Biochemist: The target is a ribosome hibernation promoting factor from Bacteroidales, possibly just one domain of it: MELTIQSVNFDATEQLKAFAEKKVKKLERFSDDIIQAEVILKVIKPDAASNKDAAVKLLLKHGEAYANKKADTFEEAIDLCTMAIEKQIMKTKSKKERQTTKN

The starting binder is a nanobody of 125 residues: EVQLVESGGGLVQPGGSLRLSCAASGVTSSDNLMGWFRQAPGKGREFVATHINFNGRGRTNYADSVKGRFTISRDNAGNSVYLQMNSLRAEDTAVYYCLFWEFATEGNPYSYTYWGQGTQVTVSS

Where do they meet?

Structural biologist: Mostly along the target's strands. Binder Leu33, Phe37, Leu99 and Trp101 gather around target Leu59, while CDR3 hydrogen bonds to target Glu38 and Lys57, and CDR2 reaches target Glu2 and Thr4. Numbering runs sequentially along each chain and follows no antibody scheme. All structures and outcomes here are computed predictions, with nothing measured.

Biochemist: What happens with Glu106 to Arg plus Gly107 to Arg, in the binder's CDR3?

Structural biologist: The pair is predicted to be helpful, and this mutant becomes the current lead. Glu106 only grazes target Ser7, whereas Arg106 forms a salt bridge with target Asp11 and hydrogen bonds to the backbone of Phe10. Position 107 has no lasting contact either way. A positive charge plausibly suits this acidic spot, though the two substitutions aren't tested separately.

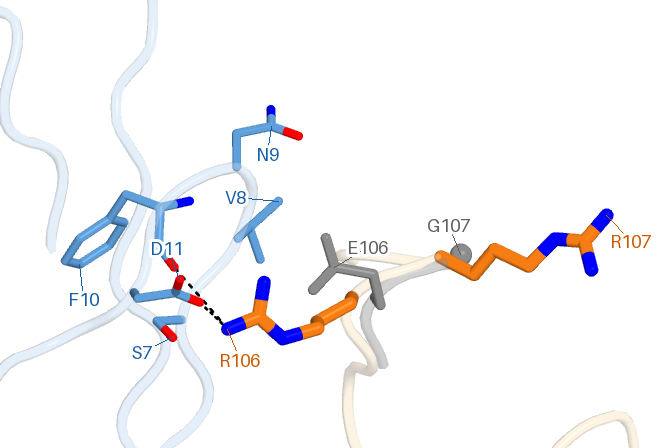
Glu106 to Arg and Gly107 to Arg, with old side chains gray, new ones orange, and target Ser7 through Asp11 blue. Only one of the repeated predictions is pictured each time, with dashes for its possible hydrogen bonds; the text goes by what most predictions agree on, which may be fewer bonds.

Biochemist: And Tyr110 to Thr, in the same loop?

Structural biologist: It is predicted to be harmless but brings no gain, so Tyr110 stays. Neither side chain steadily engages the target.

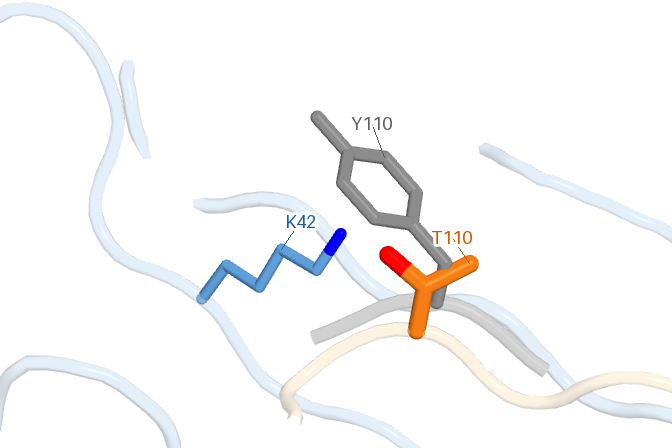
Tyr110 to Thr, with target Lys42.

Biochemist: What about Asp31 to Asn in CDR1?

Structural biologist: That is computed to be neutral and isn't kept. It removes a charge from a position that makes no stable contact before or after.

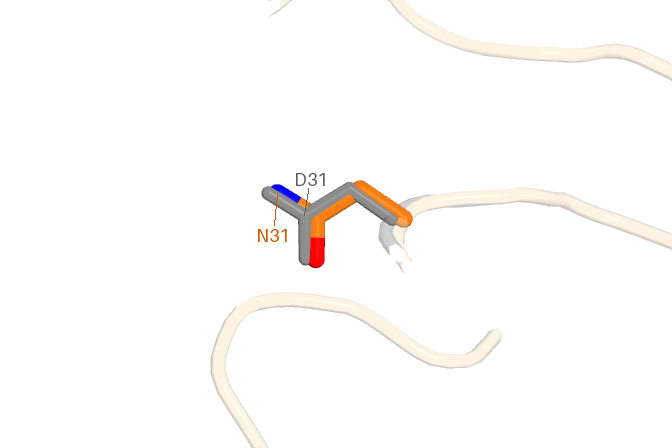
Asp31 to Asn, with no target residue close enough to draw.

Biochemist: How does Ile52 to Val fare in CDR2?

Structural biologist: It is computed to be favorable and joins the current lead. Isoleucine brushes target Glu2 and Gln36, valine only Gln36, and binder Phe103 now rests against target Thr4. Trimming one methyl group may let the neighboring surfaces settle together.

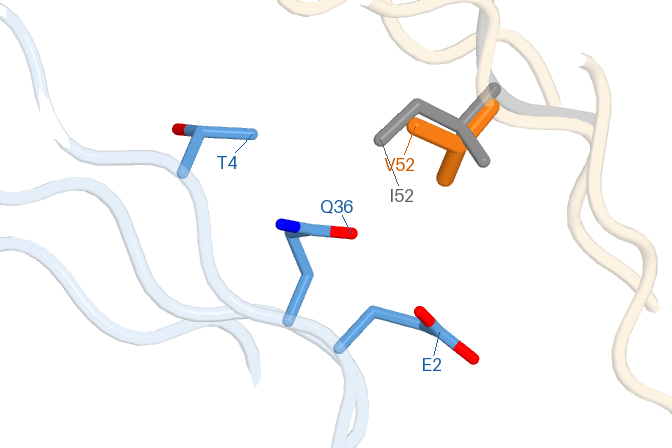
Ile52 to Val, with target Glu2, Thr4 and Gln36.

Biochemist: And Leu33 to Lys in CDR1?

Structural biologist: This one is predicted to be very harmful, so Leu33 stays. Leucine lies against target Gln36 and Leu59, but the mutant can't be placed reliably on the target, leaving no new contacts to read. I infer that a charge is poorly tolerated in the hydrophobic cluster around Leu59.

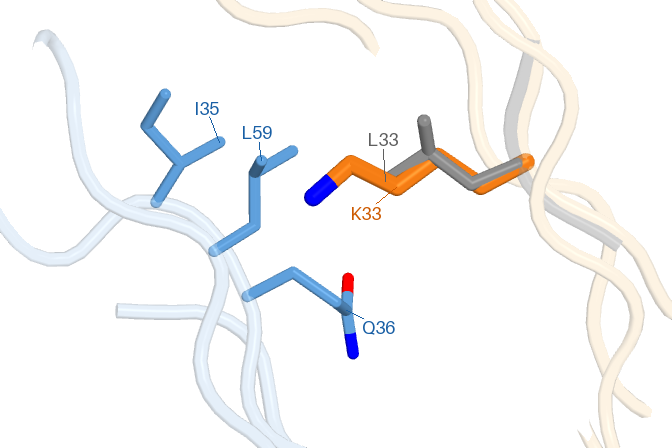
Leu33 to Lys laid onto the earlier design's pose, with target Ile35, Gln36 and Leu59.

Biochemist: What does Arg59 to Asn do in CDR2?

Structural biologist: The substitution is predicted to be harmless, and the current lead stands. Arginine lies against target Glu2 and forms a salt bridge with it. Asparagine keeps the packing and offers a hydrogen bond instead, which suggests the charge pairing is dispensable.

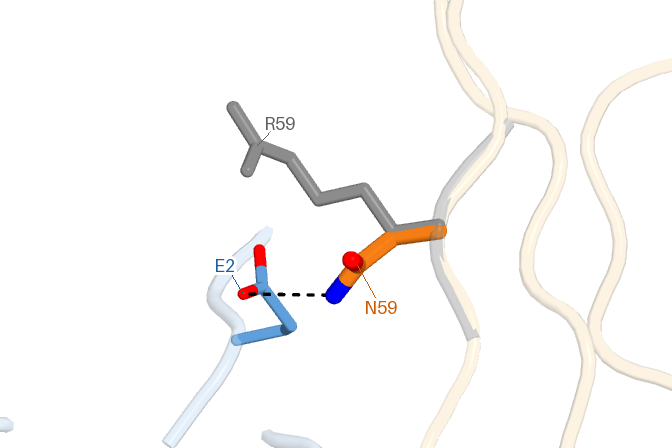
Arg59 to Asn, with target Glu2.

Biochemist: Suppose CDR3 takes both Ala104 to Ile and Arg106 to Ala?

Structural biologist: Together they are computed to be strongly unfavorable, and both are dropped. Ile104 retains alanine's backbone hydrogen bonds to target Gln6 and Glu38 and its contact with Ile40, and adds packing against Gln6. Ala106, however, loses arginine's links to target Ser7, Phe10 and Asp11. Binder Phe103 and Pro109 also let go of target Thr4 and Val8, although binder Trp101 gains target Leu58. Losing the arginine is a likely cause, but the bulkier isoleucine could also disturb the loop.

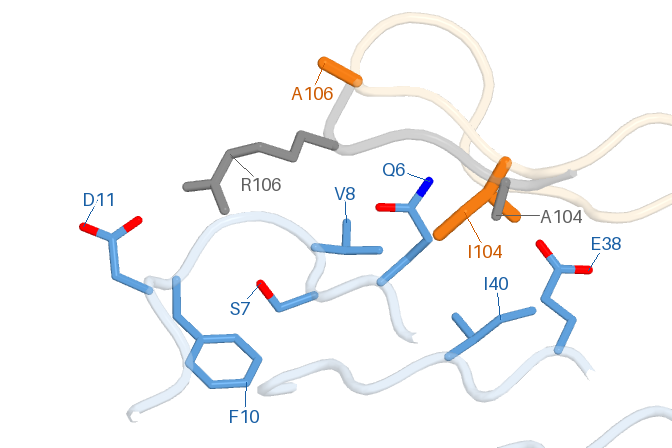
Ala104 to Ile and Arg106 to Ala, with target Gln6, Ser7, Phe10, Asp11, Glu38 and Ile40.

Biochemist: What about Ser111 to His, also in CDR3?

Structural biologist: It is predicted to be harmful, so serine remains. Its small hydroxyl hydrogen bonds to target Glu38. Histidine gives that up, lying against target Ile40 and Tyr66, with a hydrogen bond to Tyr66 and a backbone one to Lys57. Binder Trp101 picks up target Leu58 as well. Apparently these additions don't make up for the bond to Glu38, or for having to accommodate a ring.

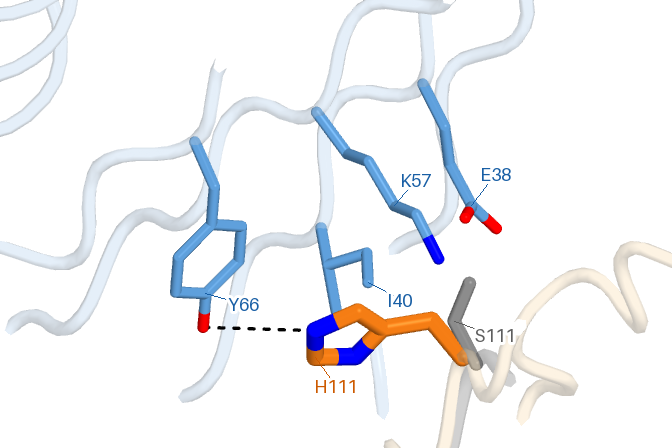
Ser111 to His, with target Glu38, Ile40, Lys57 and Tyr66.

Biochemist: And Leu33 to Asp in CDR1 with Phe54 to Arg in CDR2?

Structural biologist: That mutant is computed to be highly unfavorable and is set aside. In the current lead, Leu33 meets target Gln36 and Leu59, and Phe54 covers target Thr4. With both charged, no trustworthy arrangement of the complex emerges. This fits the lysine result at 33, but either substitution could contribute.

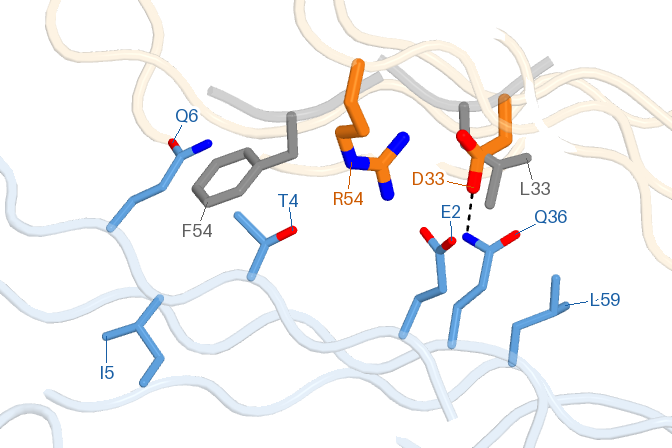
Leu33 to Asp and Phe54 to Arg, with target residues including Thr4, Gln36 and Leu59.

Biochemist: What comes of Val52 to Tyr?

Structural biologist: Tyrosine is predicted to be harmful, and valine is retained. Valine just skims target Gln36, while the ring presses against target Glu2. Since valine beats both isoleucine and tyrosine, this CDR2 position seems to favor a small side chain over added contact.

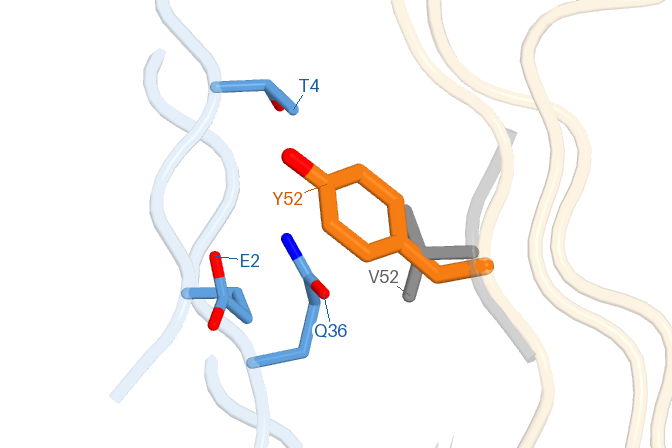
Val52 to Tyr, with target Glu2, Thr4 and Gln36.

Biochemist: And Arg59 to Gln?

Structural biologist: It is computed to be neutral, so arginine stays. Glutamine lacks the salt bridge but still lies along target Glu2, which may be enough.

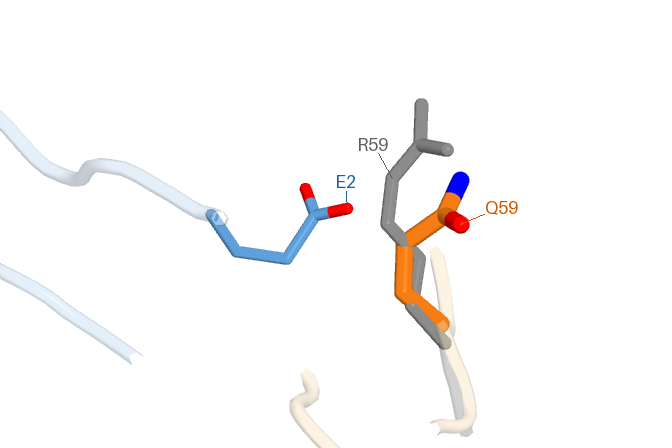
Arg59 to Gln, with target Glu2.

Biochemist: How about Thr105 to Ser in CDR3?

Structural biologist: Serine is predicted to be helpful and enters the current lead. Both residues touch target Gln6 and Val8 only lightly, but binder Arg106 now settles against Val8. Removing threonine's branching methyl may give the loop the freedom to do that.

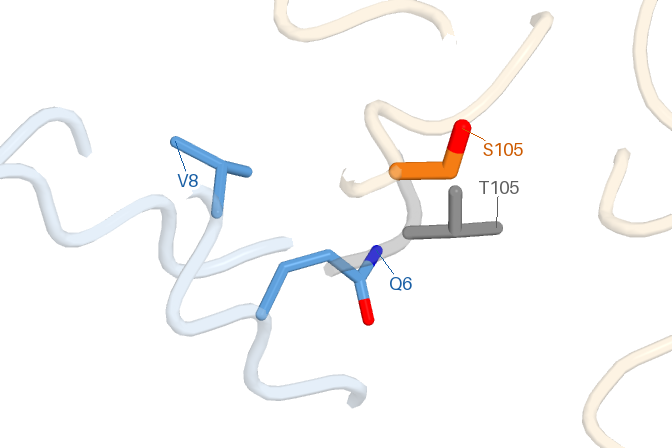
Thr105 to Ser, with target Gln6 and Val8.

Biochemist: What does Arg59 to Tyr give?

Structural biologist: A mutant that is predicted to be harmless and isn't adopted. The ring keeps contact with target Glu2 without the salt bridge, and binder Asn61 gains contact with target Ile35. Charged, amide and aromatic side chains thus fare about equally here.

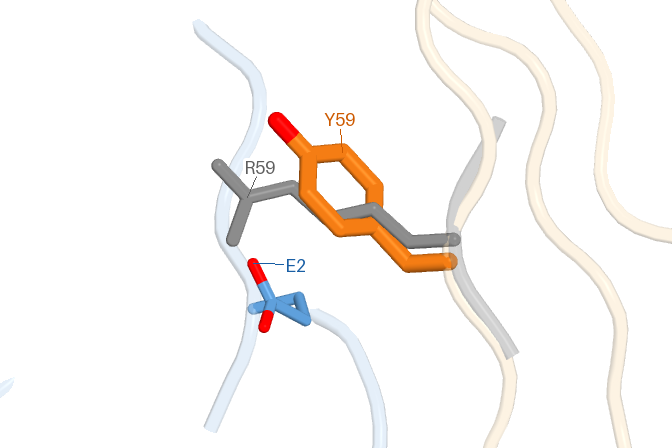
Arg59 to Tyr, with target Glu2.

Biochemist: And Tyr112 to Gln in CDR3?

Structural biologist: That is computed to be neutral, leaving the current lead as it is. Tyrosine leans on target Lys102, whereas glutamine only grazes target Lys57, and binder Arg59 loses its packing against target Glu2. Those contacts seem to count for little.

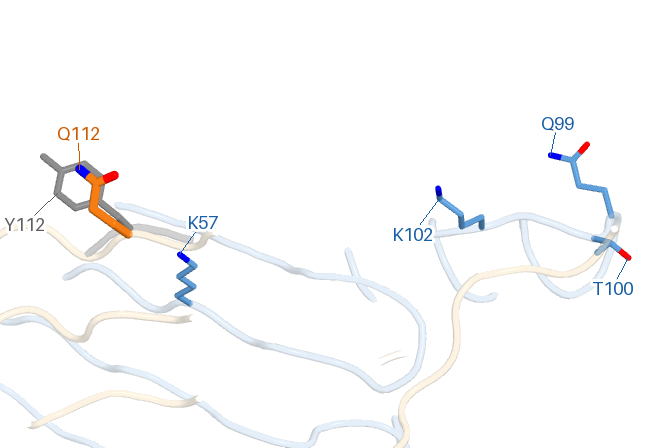
Tyr112 to Gln, with target Lys57, Gln99, Thr100 and Lys102.

Biochemist: What about Ser29 to Asn in CDR1?

Structural biologist: It is predicted to be harmless, and Ser29 stays. Neither polar side chain holds a contact with the target.

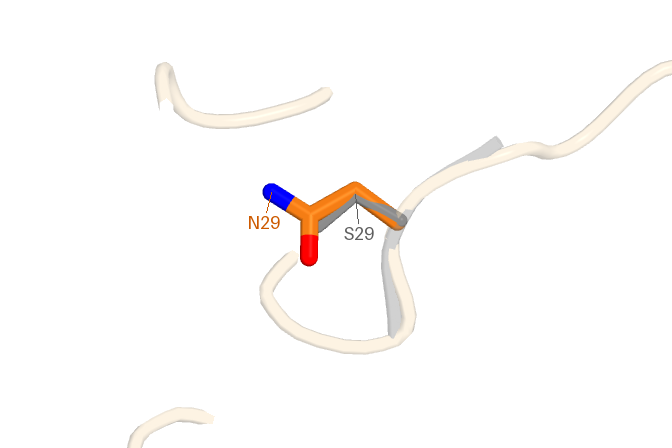
Ser29 to Asn, with no target residue near enough to show.

Biochemist: And Asn108 to Tyr in CDR3?

Structural biologist: The change is computed to be neutral and isn't carried forward. Asparagine has no steady partner on the target, and the larger ring finds none either.

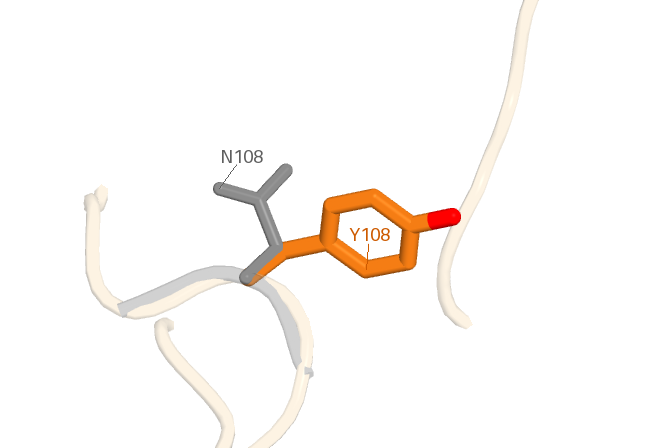
Asn108 to Tyr, with no target residue within drawing range.

Biochemist: How do Trp101 to Ala and Pro109 to Phe fare together in CDR3?

Structural biologist: They are predicted to be severely harmful, and neither is kept. Trp101 spans target Gln36, Ala37, Glu38, Lys57 and Leu59 and hydrogen bonds to Glu38, and alanine preserves none of that. Phe109 contacts target Val8 as proline does, while binder Val52 gains target Glu2. Losing the broad indole ring is the likelier cause, though this pair doesn't isolate it.

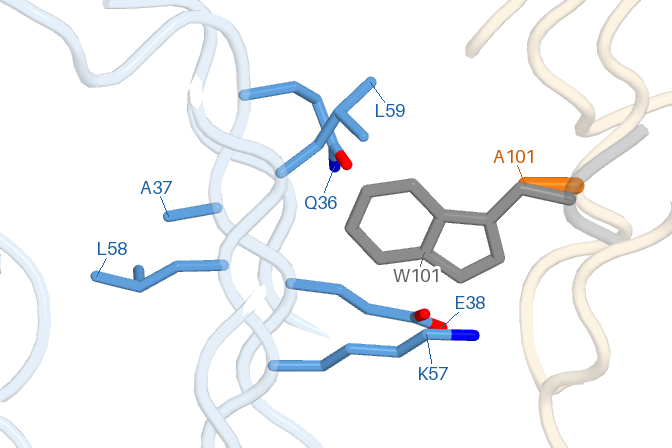
Trp101 to Ala, with target Gln36, Ala37, Glu38, Lys57, Leu58 and Leu59.

Biochemist: What about Asn53 to Ile in CDR2?

Structural biologist: It is predicted to be harmless, with no gain, so asparagine stays. Whether polar or hydrophobic, this residue makes no persistent target contact.

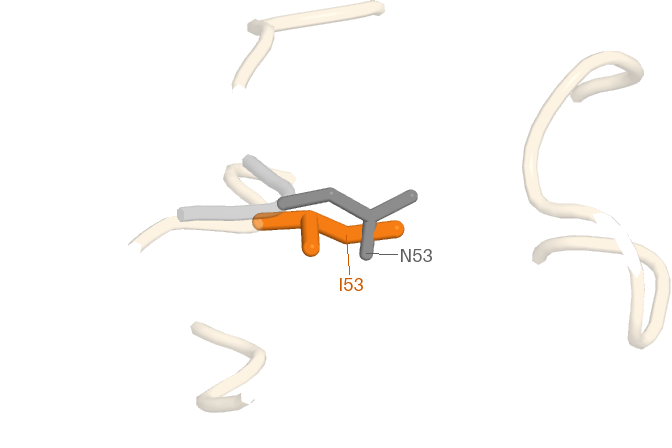
Asn53 to Ile, with no target residue close enough to appear.

Biochemist: Which design comes out best overall?

Structural biologist: The one carrying Ile52 to Val, Thr105 to Ser, Glu106 to Arg and Gly107 to Arg. It is computed to be far more favorable than the start, with a confidently predicted interface.

Its sequence is: EVQLVESGGGLVQPGGSLRLSCAASGVTSSDNLMGWFRQAPGKGREFVATHVNFNGRGRTNYADSVKGRFTISRDNAGNSVYLQMNSLRAEDTAVYYCLFWEFASRRNPYSYTYWGQGTQVTVSS

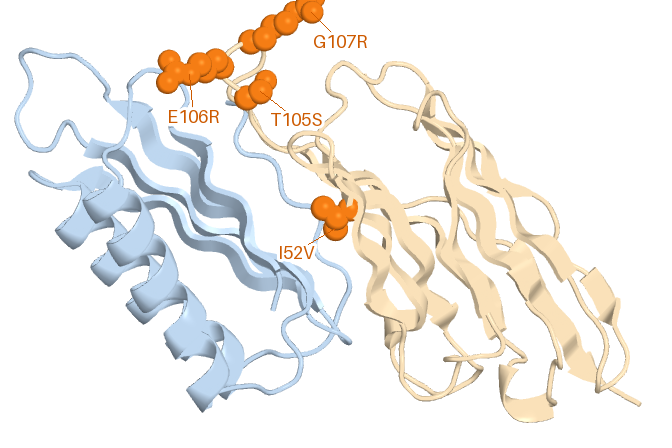
The whole final complex, with the target pale blue, the binder pale orange, and side chains that differ from the start as orange spheres.

Biochemist: So what does this target want from a binder?

Structural biologist: The predictions favor a hydrophobic core around target Leu59, made of binder Leu33, Phe37, Leu99 and the large aromatic Trp101, with binder Phe47 against target Ile35 and Lys61. They favor hydrogen bonds to target Glu38 from binder Trp101, the backbone of Ala104 and a small hydroxyl at 111. Toward target Phe10 and Asp11, they favor the loop bearing Arg106, although that residue is never varied alone. Compact side chains do best at binder 52 and 105, apparently by letting other residues pack.

Binder positions 29, 31, 53, 59, 108, 110 and 112 tolerate the substitutions tried without gaining from them. The predictions argue against charge at 33, bulk at 52 or 111, and combinations that strip away Trp101 or Arg106.